# A nanobody against an anti-sigma F factor antagonist

The starting design was a nanobody that laid its three binding loops across a largely helical face of an anti-sigma F factor antagonist from Clostridiaceae.

Target sequence: MRIHFETIYNNLVIKLNGELDHHTAEEIRDEIDKEIDNNNVKNIIFDLEDMHFMDSSGIGVVIGRYKKVQKLGGQAAVINMNNRVERIFKMSGLFNIVKKFENKKEALERL

Starting nanobody: DVQLVESGGGLVQPGGSLRLSCAASESISDPYFAAWYRQGPGEQRELVAVIQILDITKYADSVKGRFTISRDNAKNMVYLLMSNLRPEDTAVYYCNRDLYEPWGQGTQVTVSS

Folding the sequences together gives this model.
């Protein structure tokens, strides 16, 4: 599992490659939190193009990062989900707290 | 492998009540959603109730106002309280707590006059 960050103005794009599960969740959480704290981040955008698996630990990572940016007055978004990951977002109710956009350009324009 | 064990079914008269329980054989870390499904004789398995993050609940139209899904995260348990039961509620009831977990054996609910 690898994380790639791109900061665009006050938006942090978080590209997650691989699987977000109980083995990887703690490190991913810590790396995202460090990046948010070390930059003037308001909004976060999860880019899930290369994510193929996510479990309940992954749902927790998303919820936690949403709560963190909410304290900063910001929003959380997701782009590029495959059908499998999108079903997880639907069934868990994650779309109640995370906005879905079609791509990075749309997310940056609407956040 | 995590096994789901449904219990609490039985034979009940119309208008009666039952509480179904769903336990996991192993700990499920922070199950952010849970659902109950049912399958009647010769029918497809259908969604009955779901509880999501923020404890948001949703129900099939056929059971709204009669069934209540709940959970106890400390005990890693999910429940379905069924009230005012009808013969058409007769089915095997299954819980699901992760999209990727296999189905359990289910628990039979039979509502007959």
């Amino acid at each position: 599992m690898r994380i790639h960050f791109e900061t665009i103005y006050n938006n942090l794009v978080i590209k997650l490659n691989g699987e977000l599960d109980h083995h990887t969740a703690e490190e991913i959480r810590d790396e995202i939190d460090k990046e948010i704290d070390n930059n003037n981040v308001k909004n976060i955008i999860f880019d899930l193009e290369d994510m193929h698996f996510m479990d309940s630990s992954g749902i927790g990572v998303v919820i936690g990062r949403y709560k963190k940016v909410q304290k900063l007055g910001g929003q959380a978004a997701v782009i590029n989900m495959n059908n499998r990951v999108e079903r997880i977002f639907k069934m868990s109710g994650l779309f109640n707290i995370v906005k879905k956009f079609e791509n990075k350009k749309e997310a940056l324009e609407r956040l | 492998d995590v096994q789901l064990v449904e219990s609490g079914g039985g034979l009940v008269q119309p208008g009666g009540s039952l509480r179904l329980s769903c336990a996991a054989s192993e700990s499920i870390s922070d199950p952010y959603f849970a659902a109950w499904y049912r399958q009647g004789p010769g029918e497809q398995r259908e969604l009955v109730a779901v509880i999501q993050i923020l404890d948001i609940t949703k129900y099939a139209d056929s059971v709204k106002g009669r069934f209540t899904i709940s959970r106890d995260n400390a005990k890693n348990m999910v429940y379905l309280l069924m009230s005012n039961l009808r013969p058409e509620d007769t089915a095997v009831y299954y819980c699901n707590r992760d999209l990727y977990e296999p189905w359990g054996q289910g628990t039979q609910v039979t509502v007959s006059s």

Residues are numbered sequentially along each chain, without an antibody numbering scheme. CDR1 rested on target S56, I59, G60, I63, M91 and S92. CDR2 followed the target from K90 to I97, while CDR3 met target F53, R84, R87, I88 and M91.

All structures and binding effects here were model predictions, and experiments might show otherwise. Each step mutated the best design so far, called the parent sequence.

## The CDR2 loop and the CDR3 edge

Owing to Q52N, the modelled complex weakened sharply. Binder Q52 had hydrogen-bonded to the backbone of target K90 and M91 and lain against S92 and G93. Asparagine keeps the amide but is one carbon shorter, so it probably could not reach. The variant had no reliable placement on the target.

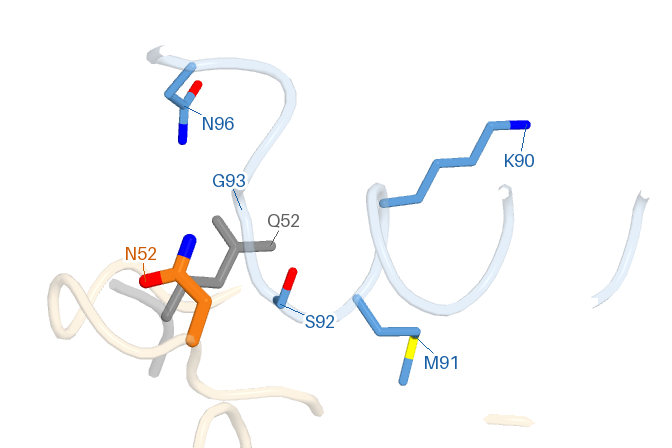
Q52N beside target K90, M91, S92 and G93, with the old side chain gray, the new one orange and target residues blue. Only one of the repeated predictions is pictured each time, with dashes for its possible hydrogen bonds; the discussion ignores those that don't recur across predictions.

I53T pushed predicted binding downward. Binder I53 had nestled against target S92, G93, L94 and I97, with a main-chain hydrogen bond to S92. Smaller, polar threonine presumably covered this nonpolar patch poorly, though its position was too uncertain to tell.

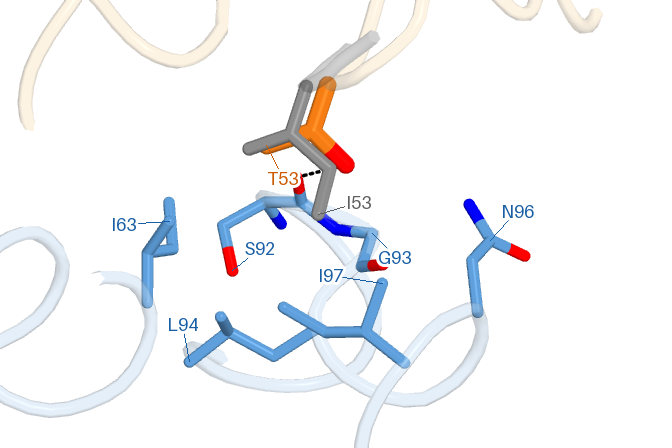
I53T near target S92, G93, L94 and I97.

The Y100E change in CDR3 seemed to do little for computed binding. Tyrosine had touched target F53, R84 and I88 and hydrogen-bonded to R84. Glutamate kept F53 and formed a salt bridge with R84, which may have offset the loss of I88 and of binder Y32's contact with target S56.

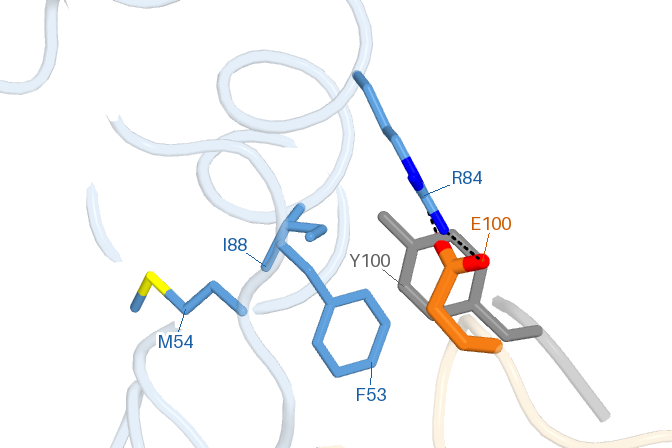
Y100E beside target F53, R84 and I88.

With I56R in CDR2, predicted binding came out about equal to that of the parent sequence. Both side chains leaned on target N96, suggesting a peripheral site with room for a charge.

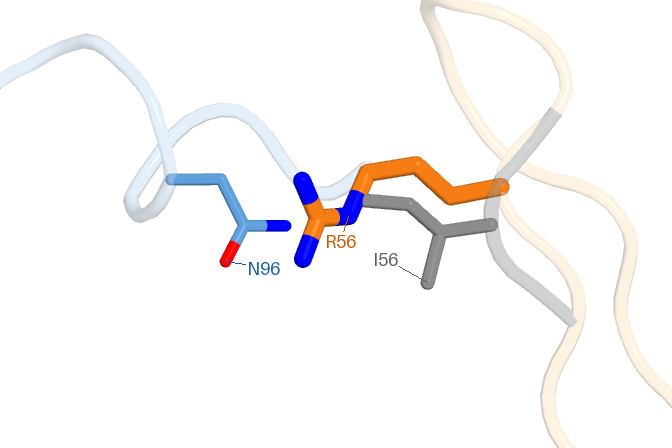
I56R beside target N96.

The Y100F variant's affinity was estimated to be close to that of the parent sequence. The ring still met target F53, R84 and I88, so the hydrogen bond lost with the hydroxyl appeared dispensable. Binder F33 also let go of target S92, and binder L99 of target R87.

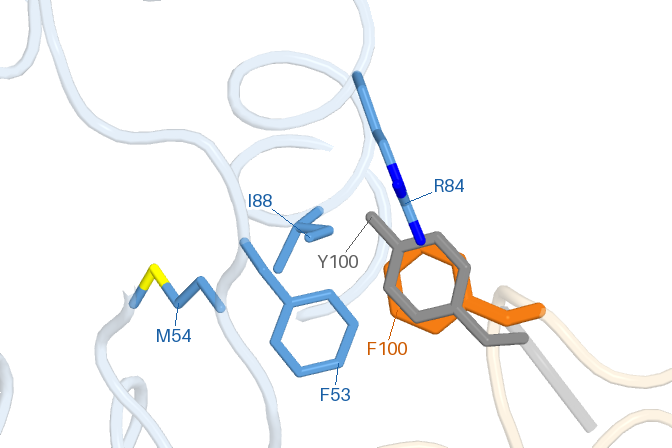
Y100F beside target F53, R84 and I88.

With the parent sequence as the baseline, Q52L greatly lowered predicted affinity and left no dependable pose. Leucine approaches glutamine in size but cannot donate hydrogen bonds to the backbone of target K90 and M91. Together with Q52N, this implied a need for both reach and polarity. The starting design remained the parent sequence.

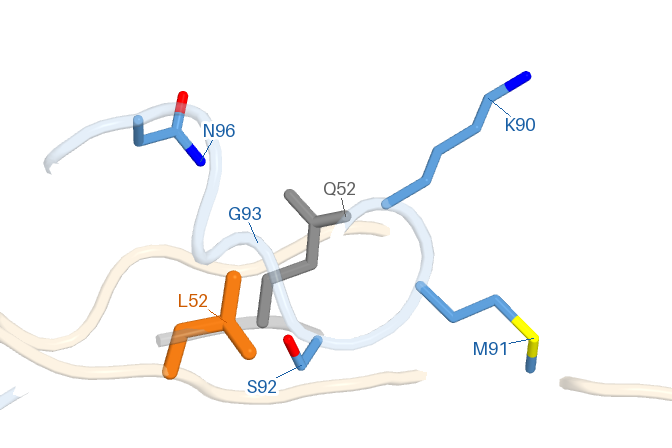
Q52L near target K90, M91, S92 and G93.

## CDR1 and the neighboring loops

Owing to F33H, the complex changed little in predicted strength. Binder F33 had covered target M91 and S92, whereas histidine met only M91. Binder L99 lost target I88, and binder Y100 lost target F53, yet a smaller, more polar ring evidently sufficed.

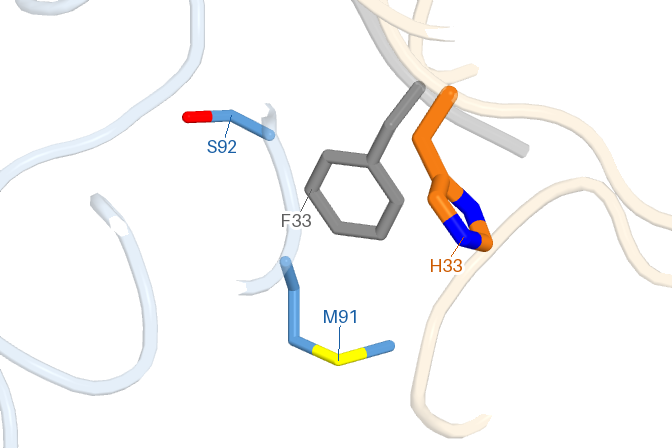
F33H beside target M91 and S92.

P31I pushed predicted binding upward and was carried forward. Neither residue touched the target steadily, so removing proline's backbone constraint may have let CDR1 resettle. Binder I28 gained target H22, and binder S29 gained a hydrogen bond to target S56. Meanwhile binder Y32, I53 and I56 lost packing against target S56, S92 and N96, respectively.

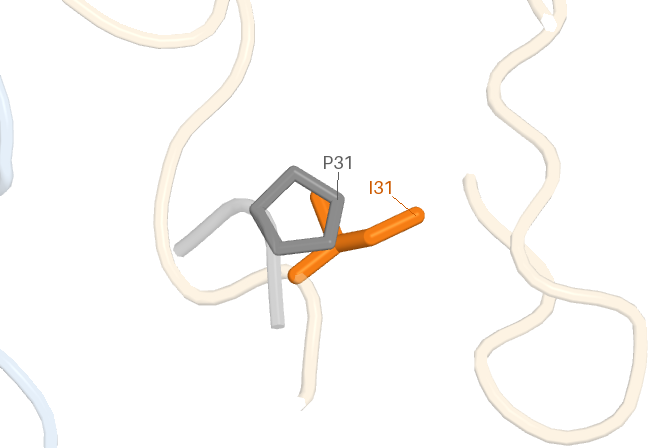
P31I, with no target residue close enough to be drawn.

The L54F change in CDR2 seemed to make no real difference to modelled binding and was set aside. Leucine had only grazed target N96 and I97, while phenylalanine settled against I97. Binder Y32 and F33 gained target S56 and I59, respectively, but binder S29 lost its hydrogen bond, perhaps cancelling the benefit.

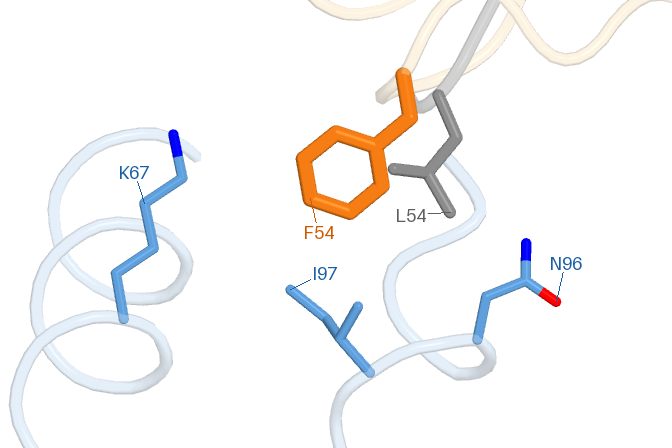
L54F near target N96 and I97.

With L99I in CDR3, predicted binding came out stronger than for the parent sequence, and the mutation was kept. In that parent, leucine had rested only on target R87. Isoleucine also reached I88 and M91, and binder I56 regained target N96. Branching closer to the backbone may have fitted this nonpolar surface better.

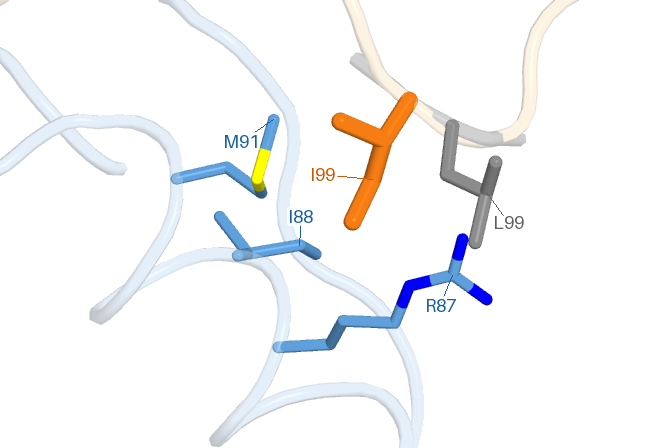
L99I beside target R87, I88 and M91.

The F33I variant's affinity was estimated to be lower than that of the parent sequence. Isoleucine held target M91 but lost S92. Binder I28 and I99 slipped from target H22 and R87, respectively, and binder S29 lost its hydrogen bond to target S56. In these surroundings, a flat ring may have supported the loops better.

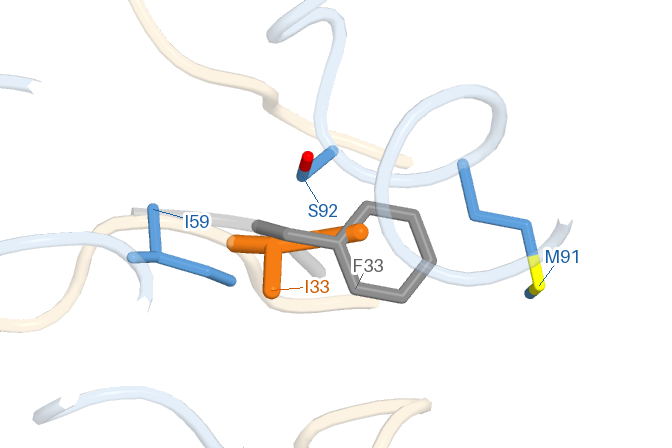
F33I near target I59, M91 and S92.

Against the parent sequence, now carrying P31I+L99I, Q52L again cut predicted affinity steeply. No trustworthy pose emerged, suggesting that the gains elsewhere could not replace glutamine's bonds to the backbone of target K90 and M91.

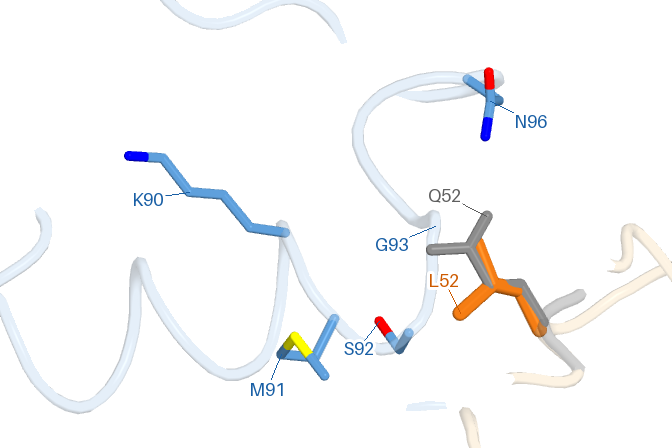
Q52L, laid onto the earlier design's pose, near target K90, M91, S92 and G93.

## CDR3 and CDR1 around target S56 and M91

Owing to D98F, the modelled complex strengthened greatly, and this variant became the parent sequence. Binder D98 had hydrogen-bonded to the backbone of target S56, which phenylalanine merely brushed, so local contacts did not explain the gain. The effect may have been indirect: binder I28 gained a backbone hydrogen bond to target S57 and binder Y100 reached target R87, although binder I56 lost target N96.

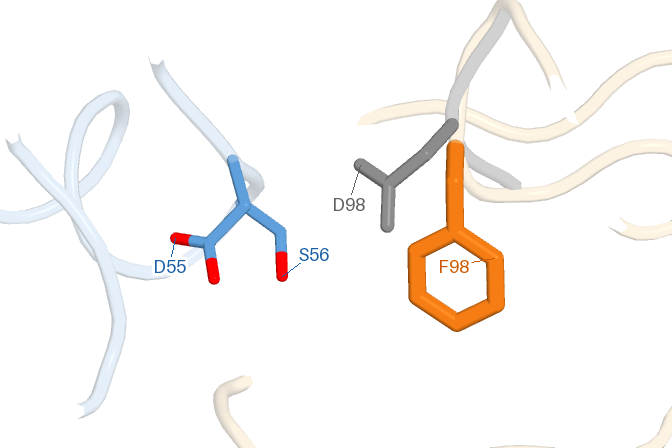
D98F beside target D55 and S56.

F33I, tried on this new background, pushed predicted binding far downward. Isoleucine kept target M91 and S92, and binder F98 gained target M54, D55 and I59. However, binder I28 and Y100 lost hydrogen bonds involving target S57 and R84, respectively, and binder S29 stopped packing against target S56. The loops had perhaps shifted unfavorably without the ring.

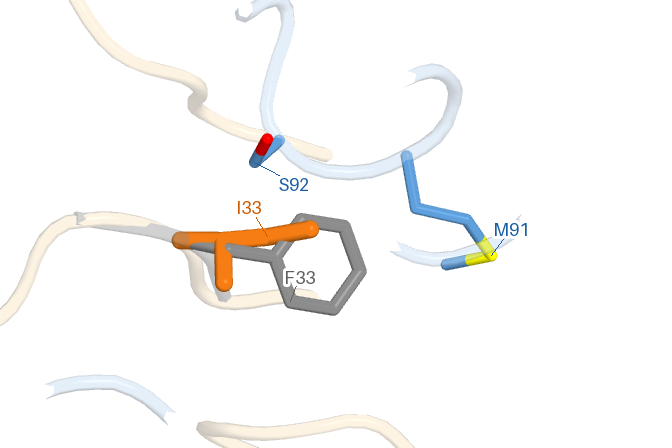
F33I beside target M91 and S92.

The I99L reversal seemed to hurt computed binding badly. Leucine retained target R87 and M91 but lost I88. Binder I28 lost its bond to target S57, and binder Y100 traded target R87 for F53. New contacts from binder F98 to target D55 and S56 apparently did not compensate, supporting the earlier preference for isoleucine.

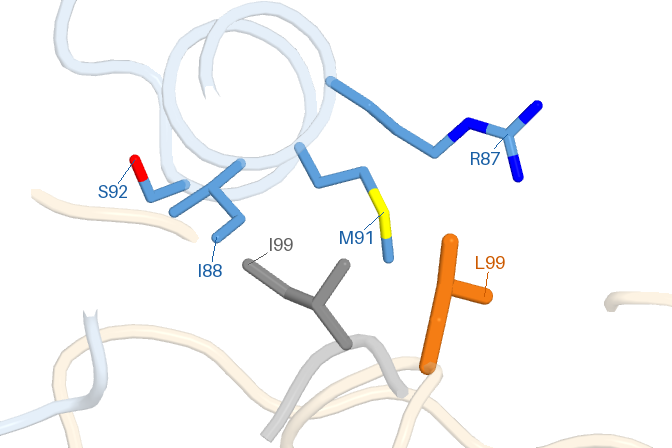
I99L beside target R87, I88 and M91.

With F33I+A34L+L54F+F98D, predicted binding came out stronger than for the parent sequence, and all four mutations were kept. Binder I33 added target I59 to M91 and S92, binder F54 lay against target I97, and binder L34 made no steady contact. The restored D98 packed against target D55 and S56, forming hydrogen bonds with the serine that included one to its backbone.

Binder Y32 gained a backbone hydrogen bond to target S56, and framework L47 reached target M91, while binder I28 and S29 lost their hydrogen bonds and I28 left target H22. No single mutation could take the credit. Since F33I alone had twice been unfavorable, its effect probably depended on its neighbors.

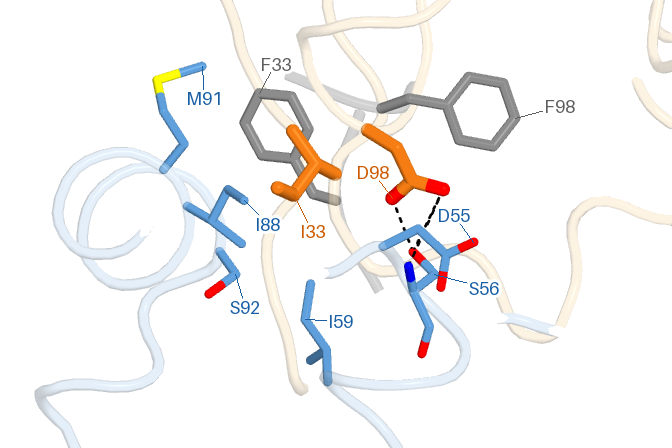
F33I and F98D near target D55, S56, I59, M91 and S92.

## The interface as a whole

That step gave the best design overall, P31I+F33I+A34L+L54F+L99I relative to the start. It had a confidently modelled interface and was predicted to bind far better than the starting nanobody.

Final nanobody: DVQLVESGGGLVQPGGSLRLSCAASESISDIYILAWYRQGPGEQRELVAVIQIFDITKYADSVKGRFTISRDNAKNMVYLLMSNLRPEDTAVYYCNRDIYEPWGQGTQVTVSS

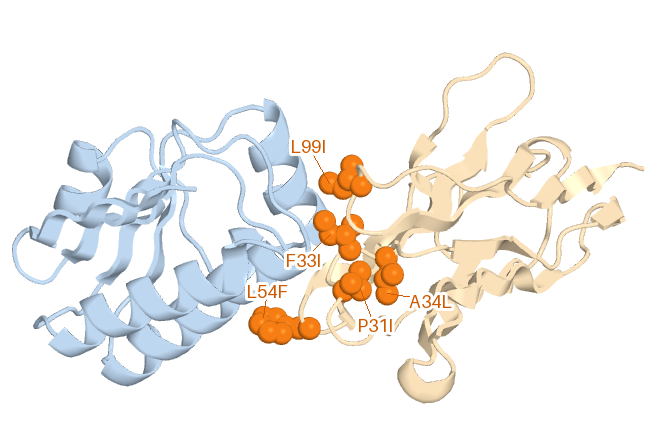
The whole final complex, with the target pale blue, the binder pale orange and side chains that differ from the start as orange spheres.

The predictions favored an interface carried by binder Q52, I53 and I99. Position 52 called for glutamine's long amide against the backbone of target K90 and M91, and position 53 for a hydrophobic side chain over target L94 and I97. At 99, isoleucine suited target R87, I88 and M91. Binder Y32, never mutated, covered target I59, G60 and I63, and isoleucine was preferred to proline beside it at 31.

Binder positions 54, 56 and 100 tolerated the substitutions tried. Positions 33 and 98 depended on context: aromatic rings were favored as single choices, yet isoleucine and aspartate served together alongside L34 and F54. The predictions argued against shortening Q52 or removing its amide, threonine at 53, leucine at 99, and F33I on its own.